# Mutating a nanobody against 1-deoxy-D-xylulose-5-phosphate synthase

A glutamate at the end of a helix is the landmark of this site on bacterial 1-deoxy-D-xylulose-5-phosphate synthase. Around it lie exposed backbone, acidic loops and a second helix carrying arginine and lysine. The binder is a 118-residue nanobody. All structures and outcomes here are computed predictions about the interface, and none is measured.

Target sequence: MTKLRDGNDVAIFGSGIMVSKALEAAKALELEGISVRVLNISTIKPLDREAVIRYASGVDAIVTAEEHTIIGGIGSAVVEALRGVSHAPVEFVGVPDTFGISAEGYGELLTHFKLTSEEVARTVRTLLKGDKK

Starting nanobody: QVQLVESGGGLVQPGGSLRLSCAASGFTFPYIFFNWYRQVPGQGLEWVTSILNERNINYADSVKGRFTVSRDNPKSTVSLQMNSLKPEDTGVYYCMARPIGGSGNYHWGQGTQVTVSS

Predicted complex (target, then binder):
């Protein structure tokens, strides 16, 4: 796991092509006064749990961003690593089935099908505002 | 206690103007980064502009040249002058304040409706 950008307000854990989208979102959010930490997760077997806890601490929102059709879910791995730890709310960007939404479990991922920097930024803003669906 | 109250929304014809105001109270010390966002029907929450001071102002491309943000620190207000309004500017406009200096507090107003329609 590699930190690519420092920031104190939000942590984004990204994999694959979504790392570049997370960095673009971080630049846009900086114009809004929101400081974004960006991590690249290249390996989830094993995932460095202590690193996840460290990089997820001290922020107000946590976002995972992945292209699911390539590699298995970093969103579930990050949530599992944070089990039993006090942490900020977590939201996911992913689920890139080109033929439609695939079943991903309990449906949180069914609402995601856009893999853009704009969607990453929108997800951050929604978490920071605290509106519930 | 921090409070933000937006005002100045309304119904206006295309090409018209509106001036939104955001009254801020309860801030005691730090520099405050203000943003305007809008909730556009069918599109979610869109960033419009940010202001820290006269030298740190940013606009979304969609509003550059038409919108002007300003602040009056003695009156604790932020204003958004919106000119040459278009139907796509329709939405609920929110003021957000972010104190600089490591607080995780993001303070949001309740929003003011702007409707641009013939």
């Amino acid at each position: 796991m590699t930190k690519l950008r420092d920031g104190n307000d939000v942590a984004i854990f990204g994999s694959g092509i979504m790392v570049s989208k997370a960095l673009e979102a971080a630049k846009a959010l900086e114009l809004e006064g929101i400081s974004v930490r960006v991590l690249n997760i290249s390996t989830i077997k094993p995932l460095d749990r202590e690193a996840v806890i460290r990089y997820a601490s001290g922020v107000d929102a946590i976002v995972t961003a992945e292209e699911h059709t390539i590699i298995g879910g970093i969103g579930s791995a990050v949530v599992e690593a944070l089990r039993g730890v006090s942490h900020a709310p977590v939201e996911f960007v992913g689920v890139p089935d080109t033929f439609g939404i695939s079943a991903e479990g309990y449906g949180e991922l069914l609402t995601h099908f856009k893999l853009t920097s704009e969607e990453v930024a929108r997800t951050v803003r929604t978490l920071l505002k605290g509106d519930k669906k | 206690q921090v409070q933000l109250v937006e005002s100045g929304g309304g119904l206006v014809q295309p090409g018209g103007s509106l001036r939104l105001s955001c009254a801020a109270s309860g801030f005691t010390f730090p520099y405050i980064f203000f943003n305007w966002y809008r909730q556009v029907p069918g599109q979610g929450l869109e960033w419009v502009t940010s202001i820290l001071n006269e030298r740190n102002i940013n606009y979304a491309d969609s509003v550059k040249g038409r919108f002007t943000v300003s602040r009056d620190n003695p009156k604790s207000t932020v204003s958004l002058q919106m000119n040459s309004l278009k139907p796509e500017d329709t939405g609920v406009y929110y003021c957000m304040a972010r104190p600089i200096g490591g607080s995780g507090n993001y303070h949001w107003g309740q929003g003011t409706q702007v409707t641009v329609s013939s």

Numbering is sequential along each chain, with no antibody scheme applied.

In the starting model, target E32 is surrounded by binder F33 and N35 from CDR1 and Y37 and W47 from the framework. Y37 hydrogen-bonds to this glutamate, and N35 to its backbone. Binder S50 in CDR2 bonds to the backbone of target L31.

On the basic helix, binder Y37 and L45 lean against target R125, while binder L45, Y94 and W108 meet target K129. CDR3 covers the acidic loops, target D9 and D60, with R98 and Y106. This design is the current lead as the trials begin.

## Trial 1: S50W

Upon S50W, the complex is predicted to form much less readily. The binder's small CDR2 serine hydrogen-bonds to the backbone of target L31, and with tryptophan the nanobody cannot be placed reliably. A serine that close to the target's main chain probably leaves no room for an indole ring. S50 stays.

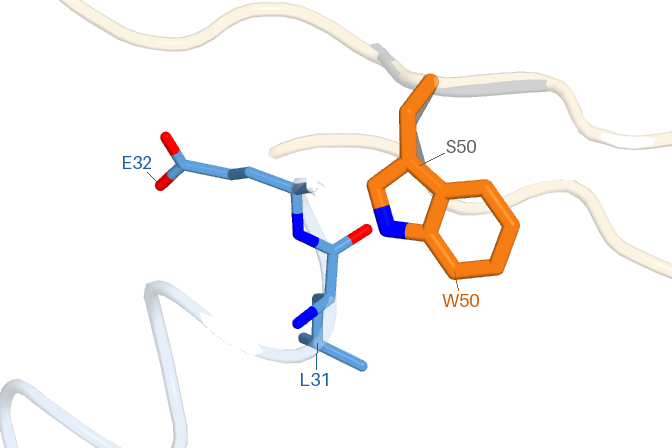
S50W beside target L31 and E32, laid onto the earlier pose, with the old side chain gray, the new one orange and target residues blue. Only one of the repeated predictions is pictured each time, with dashes for its possible hydrogen bonds; the text follows the consensus of the predictions, so the two can differ.

## Trial 2: R98E

R98E seems to hurt predicted binding badly. Binder R98 in CDR3 forms a salt bridge with target D9 and a hydrogen bond to the backbone of target G33, and the variant has no dependable binding pose. Glutamate would face D9 with like charge and could not donate to a backbone carbonyl, which plausibly explains the loss. R98 is kept.

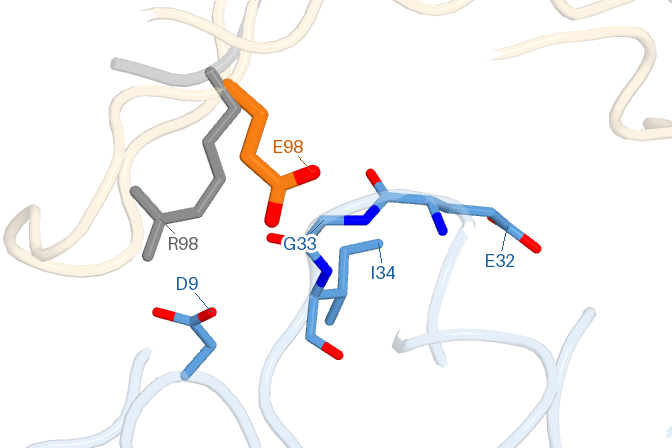
R98E laid onto the earlier pose, with target D9, E32, G33 and I34.

## Trial 3: Y106S

Following Y106S, the modelled complex is less stable. The CDR3 tyrosine hydrogen-bonds to target D9 and lies against D9, D60 and L128, whereas serine only grazes L128.

Binder R98 trades its bond to target G33 for a salt bridge with D60 and contact with D9 and I34. Apparently that does not make up for the missing ring, and the mutation is dropped.

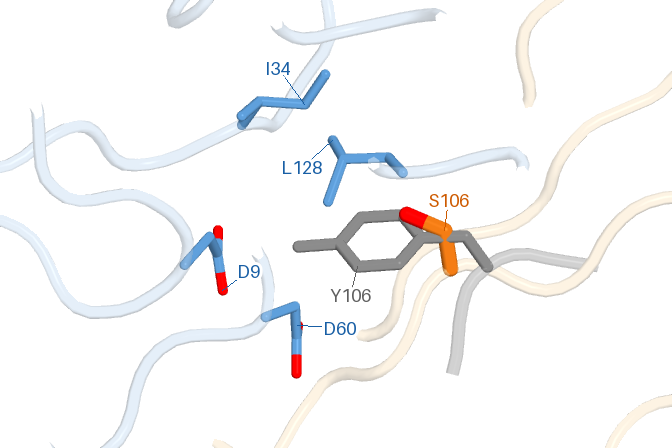
Y106S with target D9, I34, D60 and L128.

## Trial 4: N105R

With N105R, the complex is predicted to form more readily. Neither residue at this CDR3 position touches the target consistently, and binder R98 even loses its bond to the target G33 backbone, so the contacts don't explain the gain. Extra positive charge near the acidic loops is one possibility.

N105R becomes the current lead. In its model, both binder Y106 and the backbone of binder G104 hydrogen-bond to target D60.

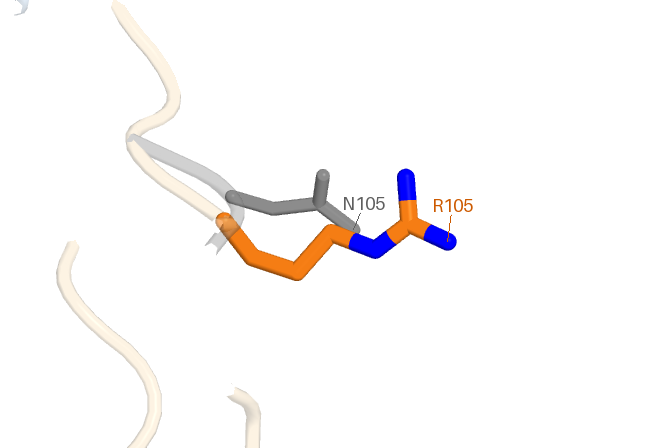
N105R, with no target residue close enough to draw.

## Trial 5: N35I/G104R

N35I/G104R appears to do severe harm to predicted binding. In the current lead, binder N35 sits against target E32 and bonds to its backbone, while binder G104 bonds to target D60. The double mutant yields no trustworthy pose.

Isoleucine has no side-chain hydrogen-bonding group, and arginine may crowd a loop that passes close to the target. Either or both could be responsible, and neither is carried forward.

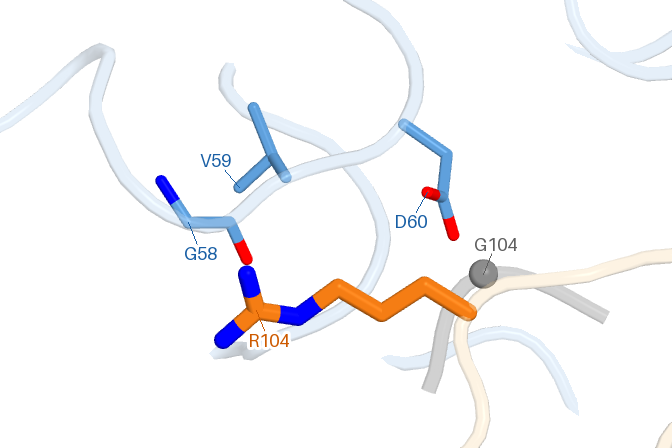
The G104R mutation with target G58, V59 and D60.

## Trial 6: G104Y

After G104Y, the complex is computed to be less stable. Glycine's backbone bond to target D60 disappears, and the tyrosine finds no lasting contact of its own. Binder Y106 also loses its bond to D60, although R98 regains the target G33 backbone.

Glycine allows backbone angles and close approaches that other residues resist, so a bulky replacement may shift this stretch of CDR3. G104 stays.

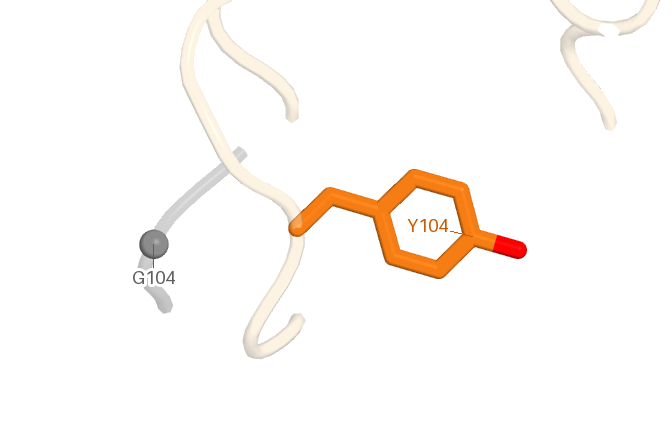
G104Y, with the old binder laid onto the new pose and no target residue near enough to draw.

## Trial 7: Y106D

Upon Y106D, the complex is expected to form far less readily. Binder Y106 in the current lead bonds to target D9 and D60 and rests against both, as well as L128. With aspartate, the model settles on no convincing arrangement. The likely problem is twofold: the ring is gone, and a negative charge arrives between two target carboxylates. The tyrosine is retained.

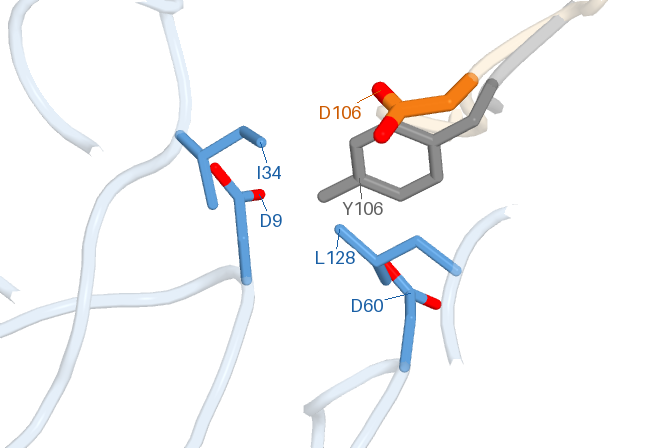
Y106D laid onto the earlier pose, with target D9, I34, D60 and L128.

## Trial 8: E54D

E54D seems not to matter for predicted binding. This CDR2 position has no sustained target contact with either residue. Shortening the side chain while keeping its charge presumably changes little that the target can sense, and the current lead keeps E54.

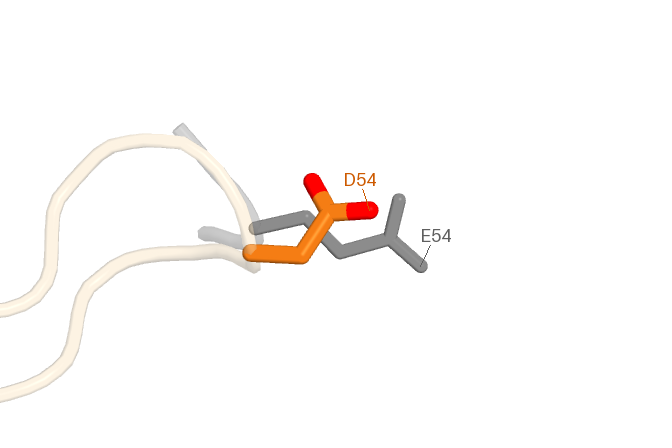
E54D, with no target residue within drawing range.

## Trial 9: N35D

Following N35D, the modelled complex is far less stable. Binder N35 normally bonds to the backbone of target E32, but the variant cannot be positioned with confidence.

Aspartate has nearly the shape of asparagine, which points to chemistry as the cause. It replaces the amide's hydrogen-bond donor with a negative charge, right beside a glutamate. N35 stays.

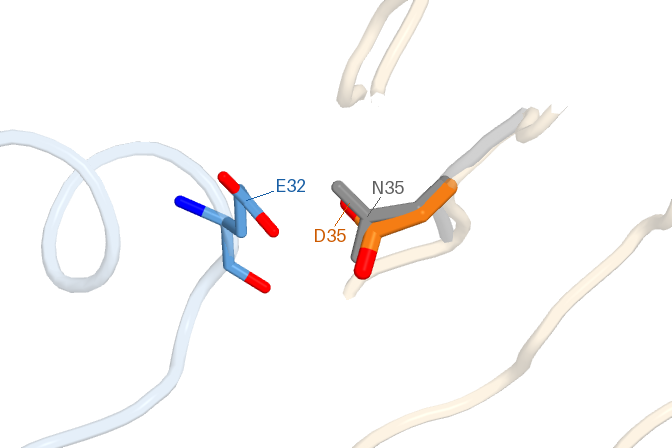
N35D laid onto the earlier pose, next to target E32.

## Trial 10: G104A/Y106S

With G104A/Y106S, the complex is predicted to form less readily. Alanine only brushes target D9 and D60, without glycine's backbone bond. Serine gives up the tyrosine's bonds to those aspartates and keeps just a faint touch on target L128. New contacts from binder R98 to D9 and binder W108 to L128 evidently do not compensate.

Y106S alone already set back the starting design, so the alanine's share is unknown. Both mutations are dropped.

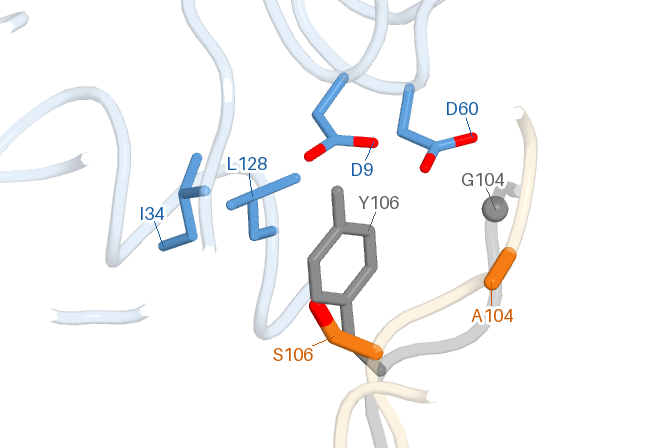
G104A/Y106S with target D9, I34, D60 and L128.

## Trial 11: Y31N

Y31N seems to help predicted binding. Neither tyrosine nor asparagine at this CDR1 position of the binder makes regular contact with the target, so no direct interaction accounts for it. An effect on the loop's shape is conceivable but unproven. Y31N joins N105R in the current lead.

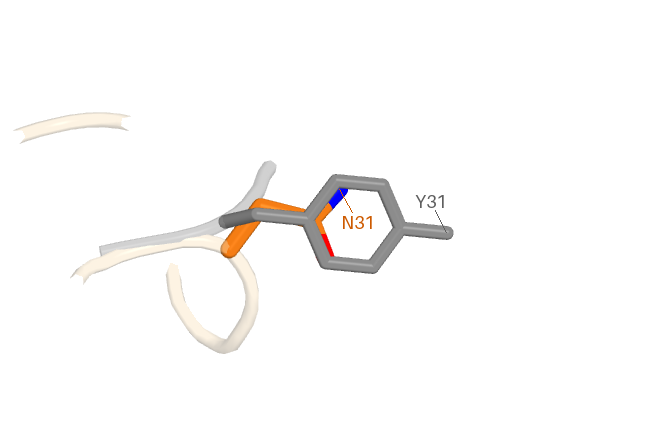
Y31N, with no target residue close enough to show.

## Trial 12: N35R

After N35R, the complex is computed to be much less stable. In place of binder N35's close fit against target E32 and its backbone, there is no credible pose.

A positive charge looks attractive beside a glutamate, but arginine is probably too long for a spot this near the main chain. Along with N35D, this suggests the position needs a short, neutral hydrogen-bond donor. N35 is kept.

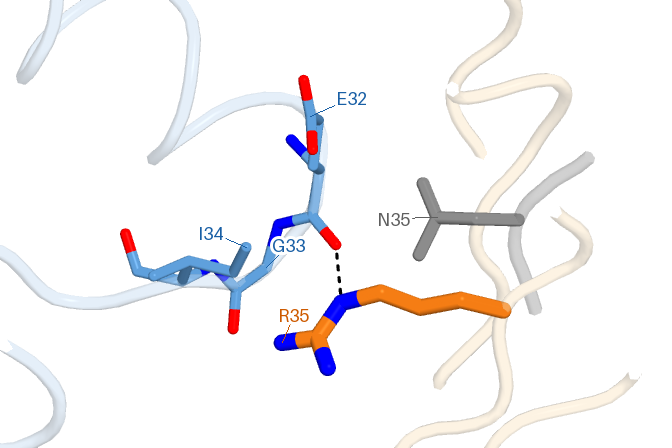
N35R laid onto the earlier pose, with target E32, G33 and I34.

## Trial 13: I32V/F33N

Upon I32V/F33N, the complex is predicted to form more readily. Binder position 32 has no consistent target contact before or after. Binder F33 lies against target E32 and G33, and asparagine gives up that contact.

CDR2 takes over: binder L52 now rests on E32 and G33, and binder N58 bonds to the backbone of target L31. Meanwhile, binder Y106 lets go of target D9. Removing the phenyl ring may let CDR2 approach the helix end, but no trial separates the two mutations. Both enter the current lead.

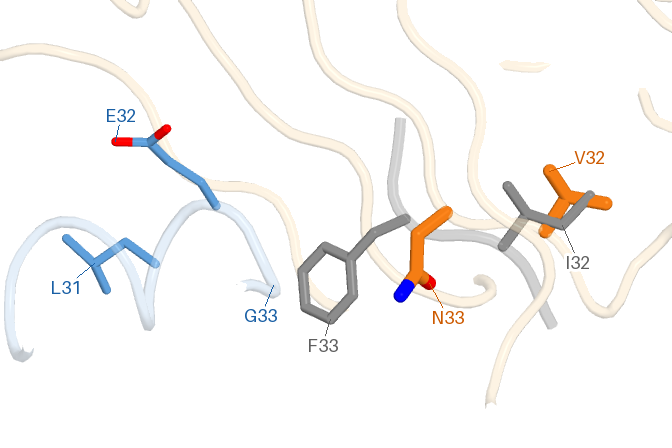
I32V/F33N with target L31, E32 and G33.

## Trial 14: Y106F

Y106F appears to make little difference to predicted binding. Binder Y106 now bonds to target D60 and lies against D60 and L128. Phenylalanine loses that bond and sits against target D9, I34 and L128 instead. Binder G104's backbone bond to D60 also goes.

The ring therefore seems to matter more than the hydroxyl. With nothing gained, the current lead keeps tyrosine.

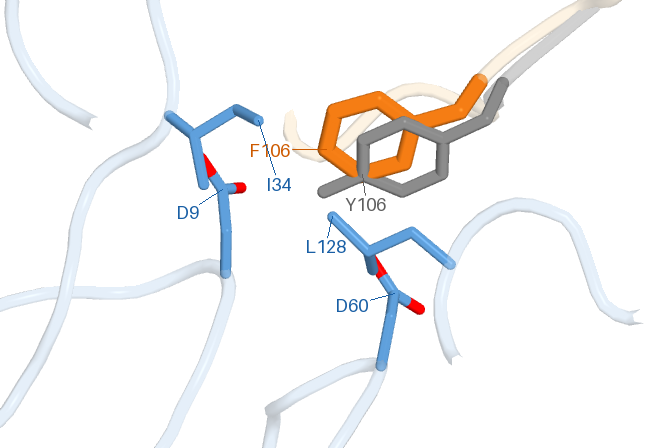
Y106F with target D9, I34, D60 and L128.

## Trial 15: Y106L

Following Y106L, the modelled complex is less stable. Leucine keeps the contact with target L128 but loses tyrosine's hold on D60, and binder G104 again releases D60.

Phenylalanine tolerates losing the same hydrogen bonds, so the likelier shortfall is coverage: leucine does not extend to target D9 and I34 as that flat ring does. Y106 stays.

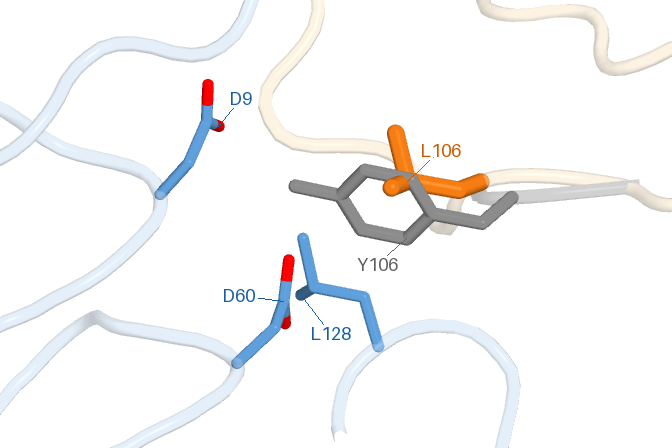
Y106L with target D9, D60 and L128.

## Trial 16: F34Y

With F34Y, the complex is predicted to form about as readily. Neither ring at this CDR1 position of the binder engages the target steadily, so the added hydroxyl has no evident partner there. Binder G104's bond to target D60 disappears without apparent cost, suggesting that it contributes little by itself. F34 is retained.

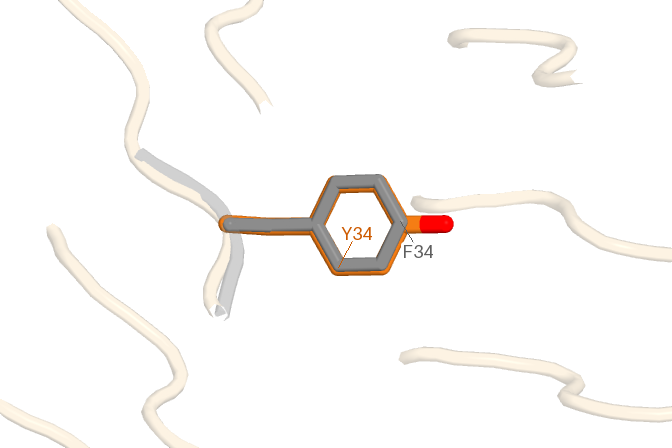
F34Y, with no target residue near enough to draw.

## Trial 17: L52I

L52I seems to leave predicted binding essentially unchanged. Both CDR2 side chains lie against target E32 and G33, though binder G104's bond to target D60 drops out once more. Either branched hydrocarbon apparently covers the helix end well enough. The current lead keeps L52.

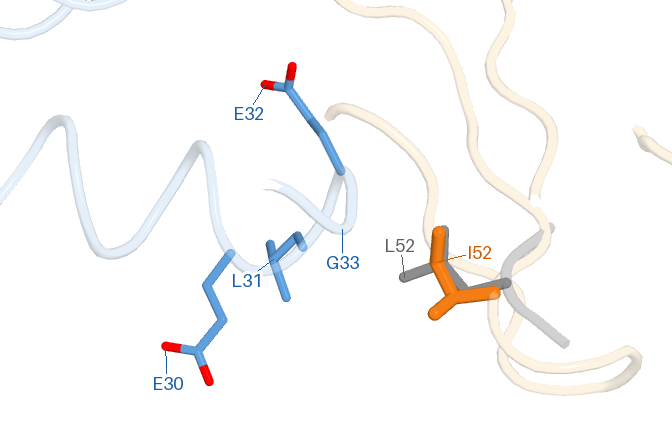
L52I with target E30, L31, E32 and G33.

## The resulting design

The best design overall is Y31N/I32V/F33N/N105R. It is predicted to bind far better than the starting nanobody, and its interface is modelled with confidence. None of the four new side chains holds a steady target contact, so their benefit is presumably indirect.

Final nanobody: QVQLVESGGGLVQPGGSLRLSCAASGFTFPNVNFNWYRQVPGQGLEWVTSILNERNINYADSVKGRFTVSRDNPKSTVSLQMNSLKPEDTGVYYCMARPIGGSGRYHWGQGTQVTVSS

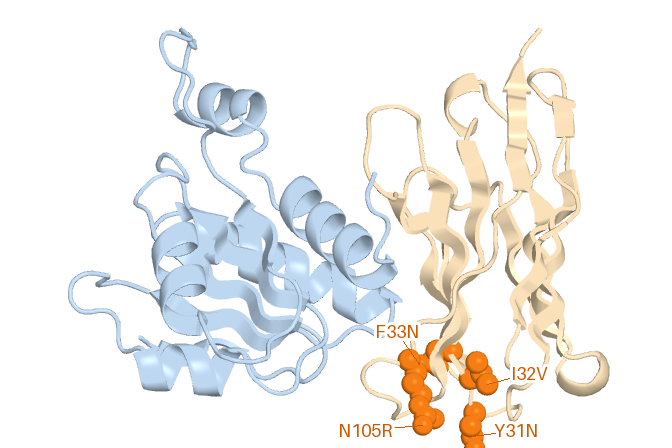
The final complex, with the target pale blue, the binder pale orange and side chains that differ from the start as orange spheres.

## What this target wants from a binder

At the helix end, target L31 to G33, the predictions favor compact, neutral side chains that hydrogen-bond to backbone: binder N35 and S50, joined by N58. Leucine or isoleucine at binder 52 supplies nonpolar cover. Avoid aspartate or arginine at 35 and tryptophan at 50.

At the acidic loops, they favor arginine at binder 98, which in the final model pairs with target D9 and again bonds to the G33 backbone. Binder 106 does best with an aromatic ring against target L128, either tyrosine or phenylalanine, while serine and leucine fall short. Keep glycine at 104, and avoid negative charge at 98 and 106.

The framework completes the interface, with binder Y37 and W47 around target E32, and L45, Y94 and W108 along the helix bearing R125 and K129. These are never mutated here, so their preferences remain untested. The predicted gains come from keeping that core and adjusting the neighboring CDR1 and CDR3 positions.